Biochemist: A methionine on one of the target's strands catches my eye, with two isoleucines just before it. The protein is a thioredoxin-like fold domain from a Dehalococcoidia bacterium, and the binder is an antibody Fv.

Target: MAQRELYLYVVDGCETCQRARARLESCKTIAARGTLVVRSLSEPSTKRPAALVGVPSVMLEGEIIAMGTPDCCAVGALLAAMDRE

Starting binder: VH: EVQLQESGPSLVKPSQTLSLTCSVTGDSIRSGLWSWIRKFPGNKLEYMGYIFRSGNALYHPSLKSRISITRDTSKNQHYLQLSSVTTEDTATYYCANFLESYWGEGTLVTVSA VL: DIVLTQSPATLSVTPGDSVSLSCRASQSIDNQLHWYQQKSHESPRLLIKYAKTRESGIPSRFSGSGSGTDFTLSINSVETEDFGMYFCQQNDSWPFTFGGGTKLEIK

The two are predicted to dock like this:
Amino acid sequence: MAQRELYLYVVDGCETCQRARARLESCKTIAARGTLVVRSLSEPSTKRPAALVGVPSVMLEGEIIAMGTPDCCAVGALLAAMDRE
Amino acid sequence: EVQLQESGPSLVKPSQTLSLTCSVTGDSIRSGLWSWIRKFPGNKLEYMGYIFRSGNALYHPSLKSRISITRDTSKNQHYLQLSSVTTEDTATYYCANFLESYWGEGTLVTVSA
Amino acid sequence: DIVLTQSPATLSVTPGDSVSLSCRASQSIDNQLHWYQQKSHESPRLLIKYAKTRESGIPSRFSGSGSGTDFTLSINSVETEDFGMYFCQQNDSWPFTFGGGTKLEIK
């Protein structure tokens, strides 16, 4: 079972980041196919990906696939399509 | 330096499909979101949709039944198709990188009988 | 959809005046608000991102402020090249939306 890692990049005190996290954590289509990993740029140990242009951002395999408050259905559909390969 | 250029017909008849190409030159855009935005007469802007490198796209809900955004990474191009156009689709069409640090020059498309 | 309301619709000024342009969101968008300038026959240019951060190459007379629902673009001592349209844009929630614009014109 390939468990894909979705990275949600955030900063402390970001309301949109909190909404994005809550949306993704509640998304059953994502939970069925992947693991959400929240990374805070406010923590010194977090390395910023070169592709990152703002927060909140969702990254999969080095690509930004959503920004702002994500569309759970669109993210889930992408994961489902990658699993069919 | 990244440059974006729209191309396609400037006149489209009602009920036809509008098809535009965005050509990206300079550096390759491997991250970020490739977008289509249009500006109507009267200066109203609409964010039509965007596409990821992966081919996943997100469309404005009002356009979802008639819009398609696709890409060809080997040509470094992405495409807009808007079907069943009416005169209300007359606008200047722009391609842009997400956060719009790079915008194309824009292309005016007139929908007229 | 999140509605962004810009005011005033038109602002007539003399070069050297300092001005403030307003953008109000129909719900909180935190700092997910960006400002664009569009001069006649040109493509939009990003001025300010994330409410307050000036884009590289943008003159220091441009500044942004606000968070939540109320946002302001300030131009300290307007120059002749500043006349044109100004739009705010949000990327808090899809669909991303633009304000109706403020036209900055010479008095």
């Amino acid at each position: 079972m390939a468990q894909r890692e979705l990275y949600l990049y955030v900063v402390d005190g970001c309301e949109t980041c909190q909404r994005a996290r809550a949306r993704l954590e509640s998304c059953k289509t994502i939970a069925a196919r992947g693991t959400l990993v929240v990374r805070s740029l406010s923590e010194p140990s977090t390395k910023r990906p070169a592709a990152l242009v703002g927060v909140p951002s969702v990254m999969l395999e080095g690509e930004i696939i959503a920004m702002g408050t994500p569309d759970c259905c669109a993210v889930g559909a992408l994961l489902a399509a990658m699993d069919r390969e | 330096e990244v440059q974006l250029q729209e191309s396609g017909p400037s006149l489209v008849k009602p009920s036809q499909t509008l098809s535009l190409t965005c050509s990206v030159t300079g550096d390759s855009i491997r991250s970020g979101l490739w977008s289509w935005i249009r500006k109507f007469p009267g200066n109203k802007l609409e964010y039509m949709g965007y596409i990821f490198r992966s081919g996943n796209a997100l469309y404005h809900p009002s356009l979802k039944s008639r819009i398609s955004i696709t890409r060809d990474t080997s040509k470094n191009q992405h495409y807009l198709q808007l079907s069943s156009v009416t005169t209300e689709d007359t606008a200047t069409y722009y391609c842009a990188n997400f956060l719009e640090s790079y915008w194309g020059e824009g292309t005016l498309v007139t929908v007229s009988a | 959809d999140i509605v962004l309301t810009q005011s005033p619709a038109t602002l007539s000024v003399t070069p050297g005046d300092s001005v403030s342009l307003s953008c109000r969101a129909s719900q909180s968008i935190d700092n997910q608000l960006h400002w664009y300038q569009q001069k006649s026959h040109e493509s939009p240019r990003l001025l300010i991102k994330y409410a307050k951060t000036r884009e590289s190459g943008i003159p220091s007379r441009f500044s942004g402020s606000g968070s939540g629902t109320d946002f302001t673009l300030s131009i300290n001592s307007v120059e002749t090249e500043d006349f044109g349209m100004y739009f705010c844009q949000q990327n808090d929630s899809w669909p991303f939306t633009f304000g109706g614009g403020t036209k900055l014109e010479i008095k």

Numbering runs sequentially along each chain. How does the antibody sit?

Structural biologist: All structures and outcomes here come from a computational model, so they are plausible but untested. Heavy-chain Phe98 rests on that methionine, target Met67, and heavy-chain CDR2 reaches target Glu63, Ile65 and Leu78. The light chain meets target Glu15, Thr16, Arg19 and Thr69.

Biochemist: The starting design is our baseline. What happens with heavy-chain R53N/light-chain I29W?

Structural biologist: Predicted binding is weaker. Heavy-chain Arg53 lies against target Glu63 in the baseline, with a backbone hydrogen bond, while light-chain Ile29 only grazes target Thr16 and Arg19. The variant has no reliable pose, so I cannot say which mutation is responsible.

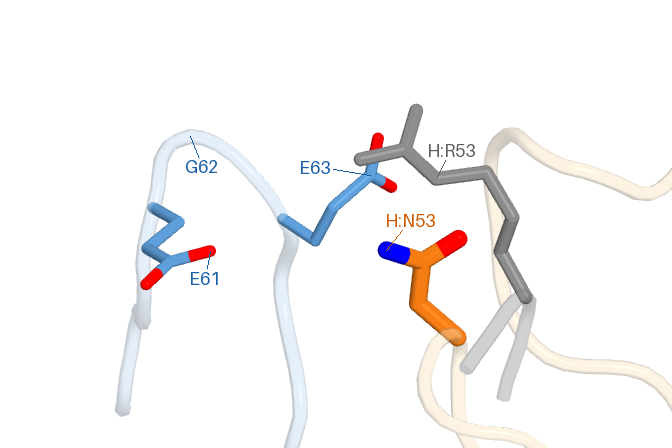
Heavy-chain R53N near target Glu61, Gly62 and Glu63, with the old side chain gray, the new one orange and target residues blue. These views use one predicted model apiece and draw its polar contacts as dashes; the description keeps to bonds found in a majority of the models.

Biochemist: And heavy-chain S54R/light-chain D92E?

Structural biologist: Predicted affinity rises sharply, and this becomes the baseline. Heavy-chain Arg54 keeps the serine's backbone hydrogen bond to target Glu63, adds a salt bridge to Glu61 and packs against Met82, despite approaching the like-charged Arg4. Light-chain Glu92 retains the aspartate's salt bridge to target Arg19 and hydrogen bonds to Thr16 and Thr69, adding packing on Thr16 and another bond to Thr69. Longer reach may help at both positions, but their contributions are not separated.

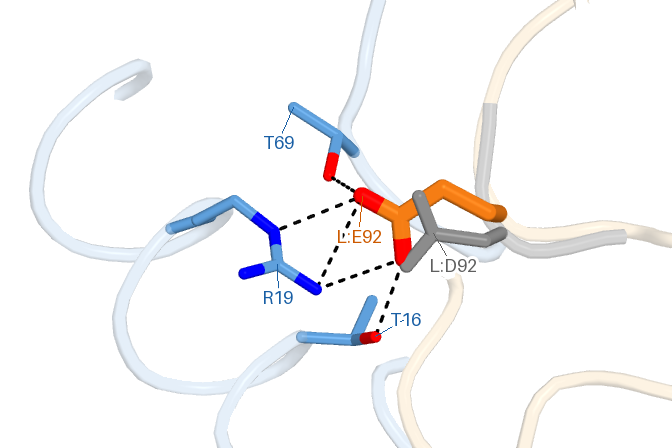
Light-chain D92E with target Thr16, Arg19 and Thr69.

Biochemist: What does heavy-chain L33P/light-chain D30T do?

Structural biologist: The pair is predicted to be very harmful. It replaces heavy-chain Leu33, which covers target Ile64 and Met67, and light-chain Asp30, which hydrogen-bonds to the backbone of target Glu15 and Thr16. Proline could distort its loop, but no dependable structure emerges to show that.

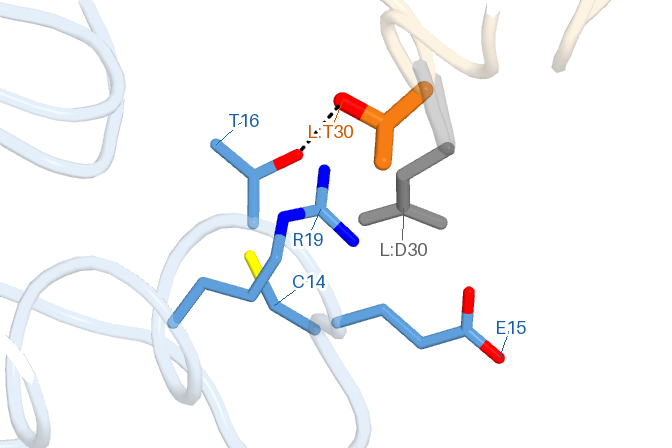
Light-chain D30T beside target Cys14, Glu15, Thr16 and Arg19.

Biochemist: How about light-chain D30T alone?

Structural biologist: Predicted binding is again much weaker, with the pose uncertain, so this mutation is damaging even without the proline. Removing a negative charge near target Glu15 might look attractive. However, carboxylates are good acceptors for backbone NH groups, and I suspect those hydrogen bonds outweigh the repulsion.

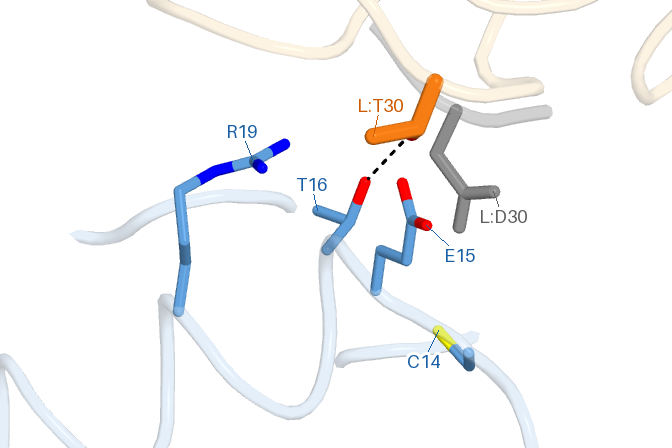
The single mutation light-chain D30T near target Cys14, Glu15, Thr16 and Arg19.

Biochemist: What comes of light-chain D30N/Y50R?

Structural biologist: Predicted affinity falls steeply, and the model cannot place the antibody with confidence. Asparagine keeps the shape of light-chain Asp30 but lacks its charge, while arginine removes the light-chain Tyr50 ring lying on target Gly54. Either loss could matter.

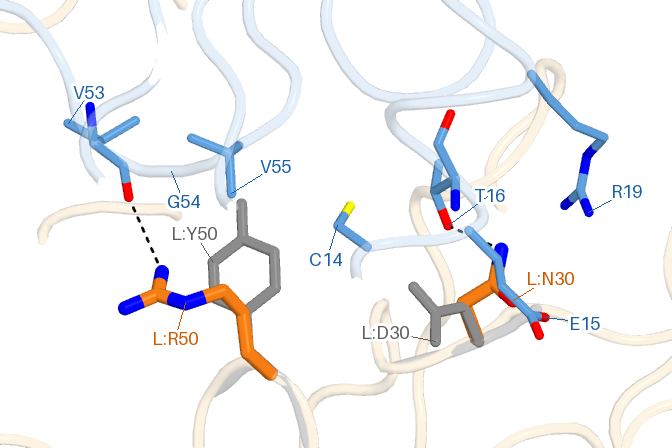
Light-chain D30N/Y50R with target Glu15, Thr16, Arg19 and Gly54 among the residues drawn.

Biochemist: How does light-chain S28D fare?

Structural biologist: It is predicted to be harmless but no improvement, so the baseline stays. The serine only brushes target Glu15 and Arg19. Aspartate forms a salt bridge with Arg19 but also sits near the negative Glu15, and the two effects may cancel.

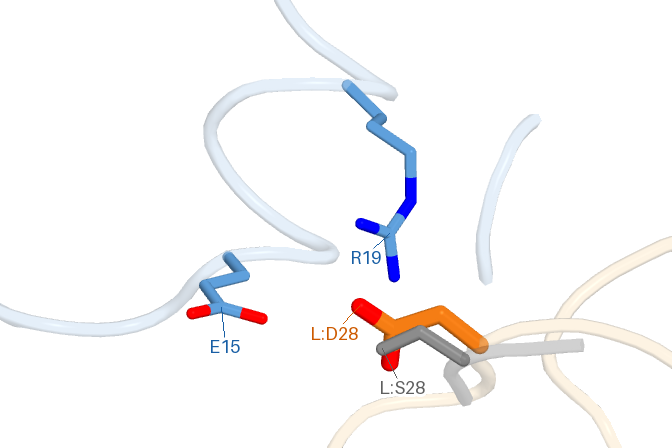
Light-chain S28D with target Glu15 and Arg19.

Biochemist: What about light-chain E92S?

Structural biologist: Binding is predicted to be far weaker. The baseline glutamate ties together target Thr16, Arg19 and Thr69. Serine could still make backbone hydrogen bonds, but it is short and uncharged, so it probably cannot sustain that network. That is an inference, since no trustworthy pose results.

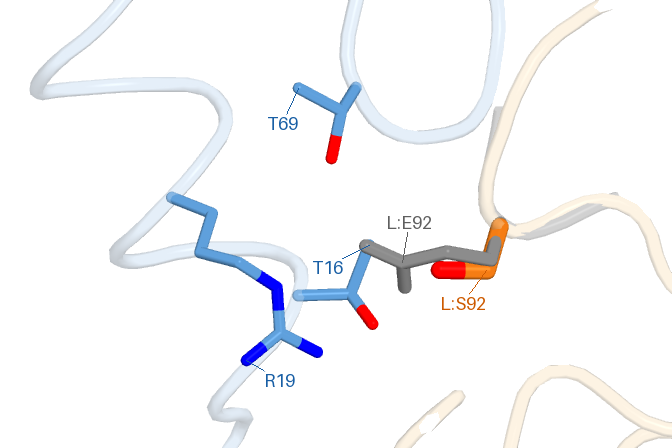
Light-chain E92S, with the variant laid onto the earlier pose, near target Thr16, Arg19 and Thr69.

Biochemist: And light-chain Y50F/N91Y?

Structural biologist: Predicted affinity drops a long way. Phenylalanine keeps the ring that rests on target Gly54 but loses the hydroxyl. Light-chain Asn91 hardly reaches target Met67 and Gly68, and tyrosine might crowd that spot. With the new pose unresolved, the contacts do not settle the cause.

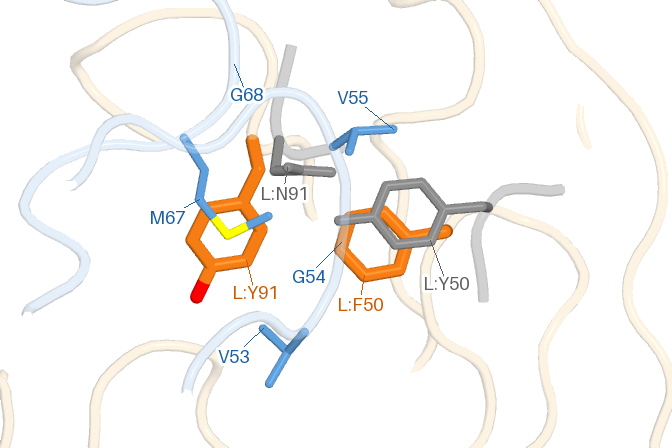
Light-chain Y50F/N91Y with target Val53, Gly54, Val55, Met67 and Gly68.

Biochemist: Where does heavy-chain R54L/light-chain Y50E leave us?

Structural biologist: With much weaker predicted binding and no convincing pose. Leucine cannot form heavy-chain Arg54's salt bridge to target Glu61, and glutamate offers no flat ring to lay on target Gly54. Every replacement of light-chain Tyr50 has come with another mutation, so its own importance remains uncertain.

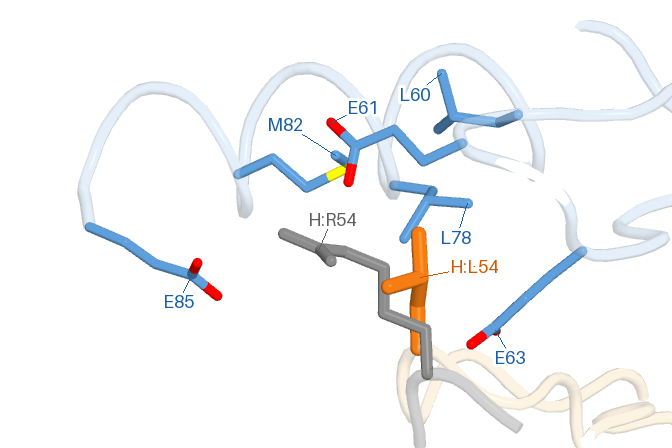
Heavy-chain R54L, with the variant laid onto the earlier pose, near target Glu61, Glu63, Met82 and Glu85.

Biochemist: What is the result for heavy-chain F52I/light-chain E92Y?

Structural biologist: This trial is predicted to be harmful. Heavy-chain Phe52 packs against target Ile65 and Leu78, whereas isoleucine touches Ile65 and Glu63. Light-chain Tyr92 gives up the glutamate's network for packing and a backbone hydrogen bond with target Arg23. The whole pose shifts, and light-chain Asp30 loses its bond to the target Glu15 backbone, so the cost may be spread across the interface.

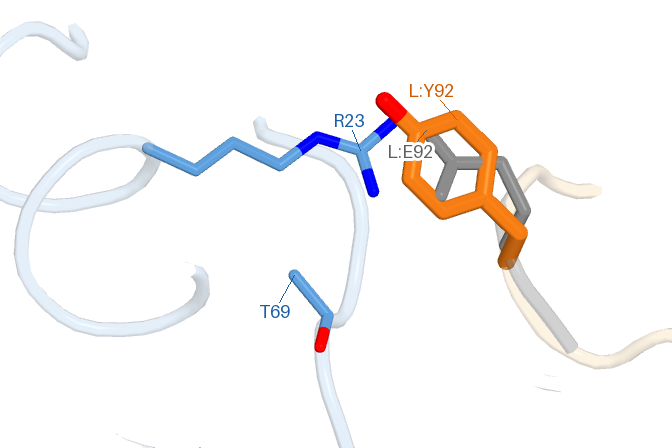
Light-chain E92Y, with the old binder laid onto the new pose, near target Arg23 and Thr69.

Biochemist: How do things look with light-chain I29V/S93N?

Structural biologist: Predicted affinity falls. Light-chain position 29 still only skims target Thr16, and light-chain Asn93 skims target Thr69, as the serine does, along with Arg23. Light-chain Asp30 even gains a hydrogen bond to target Thr16. The contacts do not explain this decline.

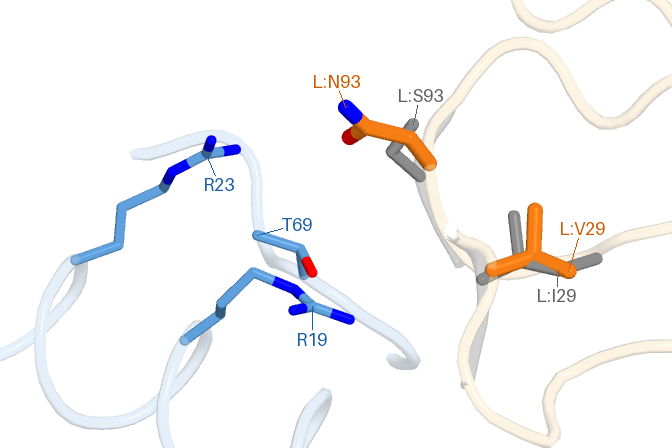
Light-chain I29V/S93N with target Arg19, Arg23 and Thr69.

Biochemist: What does heavy-chain N56F give?

Structural biologist: Stronger predicted binding, and a new baseline. The asparagine touches only target Leu78, while the ring spreads over Ala77, Leu78 and Ala81. Small alanines leave room on that helix, which likely suits a broad hydrophobic side chain. The neighbours adjust too: heavy-chain Arg53 takes over the salt bridge to target Glu61 from heavy-chain Arg54 and now contacts target Leu78.

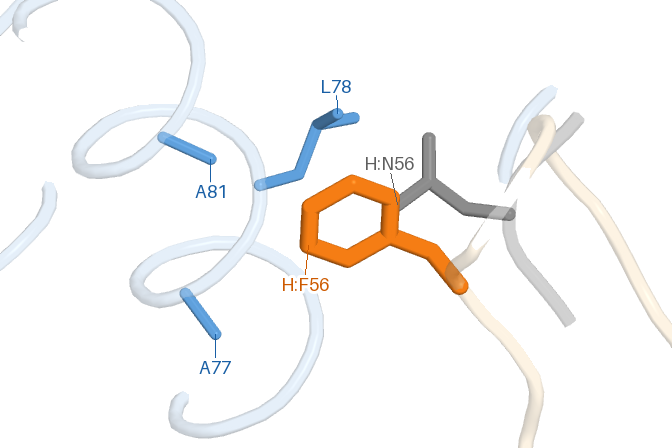
Heavy-chain N56F against target Ala77, Leu78 and Ala81.

Biochemist: And heavy-chain R53Y?

Structural biologist: Predicted affinity is essentially unchanged, and the baseline holds. The arginine's salt bridges to target Glu61 and Glu63 give way to packing on Leu60, Glu61, Glu63, Ile65 and Met82, plus a hydrogen bond to Glu61. Heavy-chain Arg54 recovers its bridge to target Glu61. It looks like an even trade, suggesting that heavy-chain position 53 need not be charged.

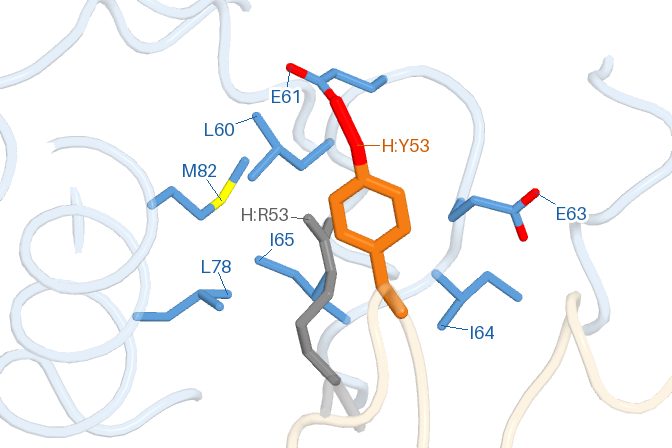
Heavy-chain R53Y with target Leu60, Glu61, Glu63, Ile64, Ile65, Leu78 and Met82.

Biochemist: What follows from heavy-chain R53L/light-chain S93E?

Structural biologist: The pair is predicted to be helpful and becomes the baseline. Heavy-chain Leu53 trades the salt bridges for packing on target Leu60, Glu63, Ile65 and Leu78, a largely hydrophobic patch. Heavy-chain Arg54 now pairs with target Glu61 and Glu85. Light-chain Glu93, replacing a serine with scant contact, bridges to target Arg23 and packs on Thr69. Both mutations suit their surroundings, and neither can take sole credit.

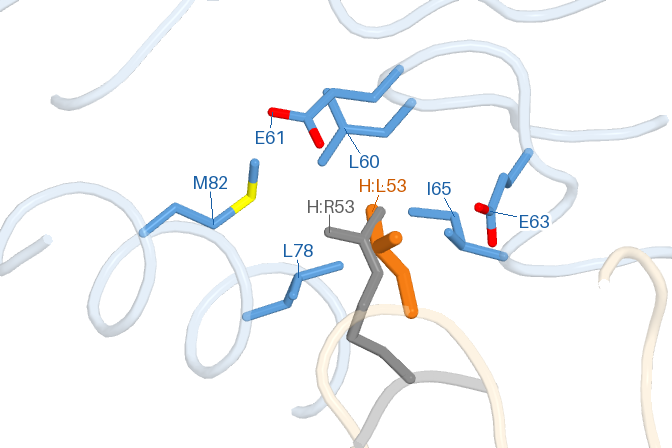
Heavy-chain R53L with target Leu60, Glu61, Glu63, Ile65, Leu78 and Met82.

Biochemist: How does heavy-chain L53N/light-chain K49F turn out?

Structural biologist: Predicted binding is substantially weaker, so we keep the baseline. Heavy-chain Asn53 packs on target Glu63 and makes a backbone hydrogen bond there, but abandons Leu60, Ile65 and Leu78. Light-chain Lys49, in the framework, scarcely touches target Val53, and phenylalanine makes no stable contact. Lost hydrophobic packing is a plausible cause, though the framework mutation could contribute.

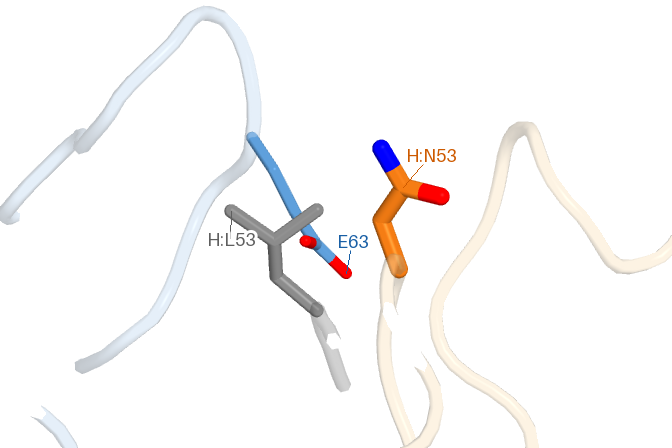
Heavy-chain L53N, with the old binder laid onto the new pose, beside target Glu63.

Biochemist: Which design is best overall?

Structural biologist: The one carrying heavy-chain R53L/S54R/N56F and light-chain D92E/S93E. Its modelled interface is confident, and its predicted binding is far stronger than the starting design's.

Final binder: VH: EVQLQESGPSLVKPSQTLSLTCSVTGDSIRSGLWSWIRKFPGNKLEYMGYIFLRGFALYHPSLKSRISITRDTSKNQHYLQLSSVTTEDTATYYCANFLESYWGEGTLVTVSA VL: DIVLTQSPATLSVTPGDSVSLSCRASQSIDNQLHWYQQKSHESPRLLIKYAKTRESGIPSRFSGSGSGTDFTLSINSVETEDFGMYFCQQNEEWPFTFGGGTKLEIK

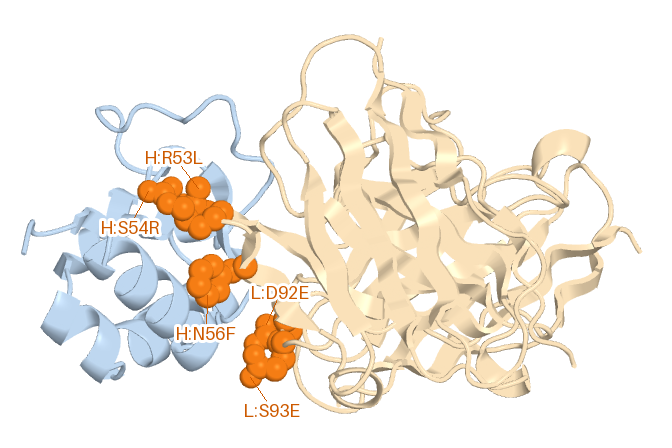
The whole final complex, with the target pale blue, the binder pale orange and side chains that differ from the start as orange spheres.

Biochemist: So what does this target want?

Structural biologist: The predictions favor hydrophobic coverage from the heavy chain: Leu33, Phe52, Leu53 and Phe98 across target Leu60, Ile64, Ile65 and Met67, and aromatic Phe56 on target Ala77, Leu78 and Ala81. Beside them, a long positive side chain at heavy-chain 54 complements target Glu61 and Glu85.

From the light chain they favor acids: Asp30 against the backbone of target Glu15 and Thr16, Glu92 linking target Thr16, Arg19 and Thr69, and Glu93 facing target Arg23. Keeping light-chain Tyr50 on target Gly54 is prudent.

The clearest things to avoid are threonine at light-chain 30 and serine at light-chain 92. Asparagine at heavy-chain 53 also looks unfavorable, though it appears only in paired mutations. An extra salt bridge may gain nothing when a like charge sits next door.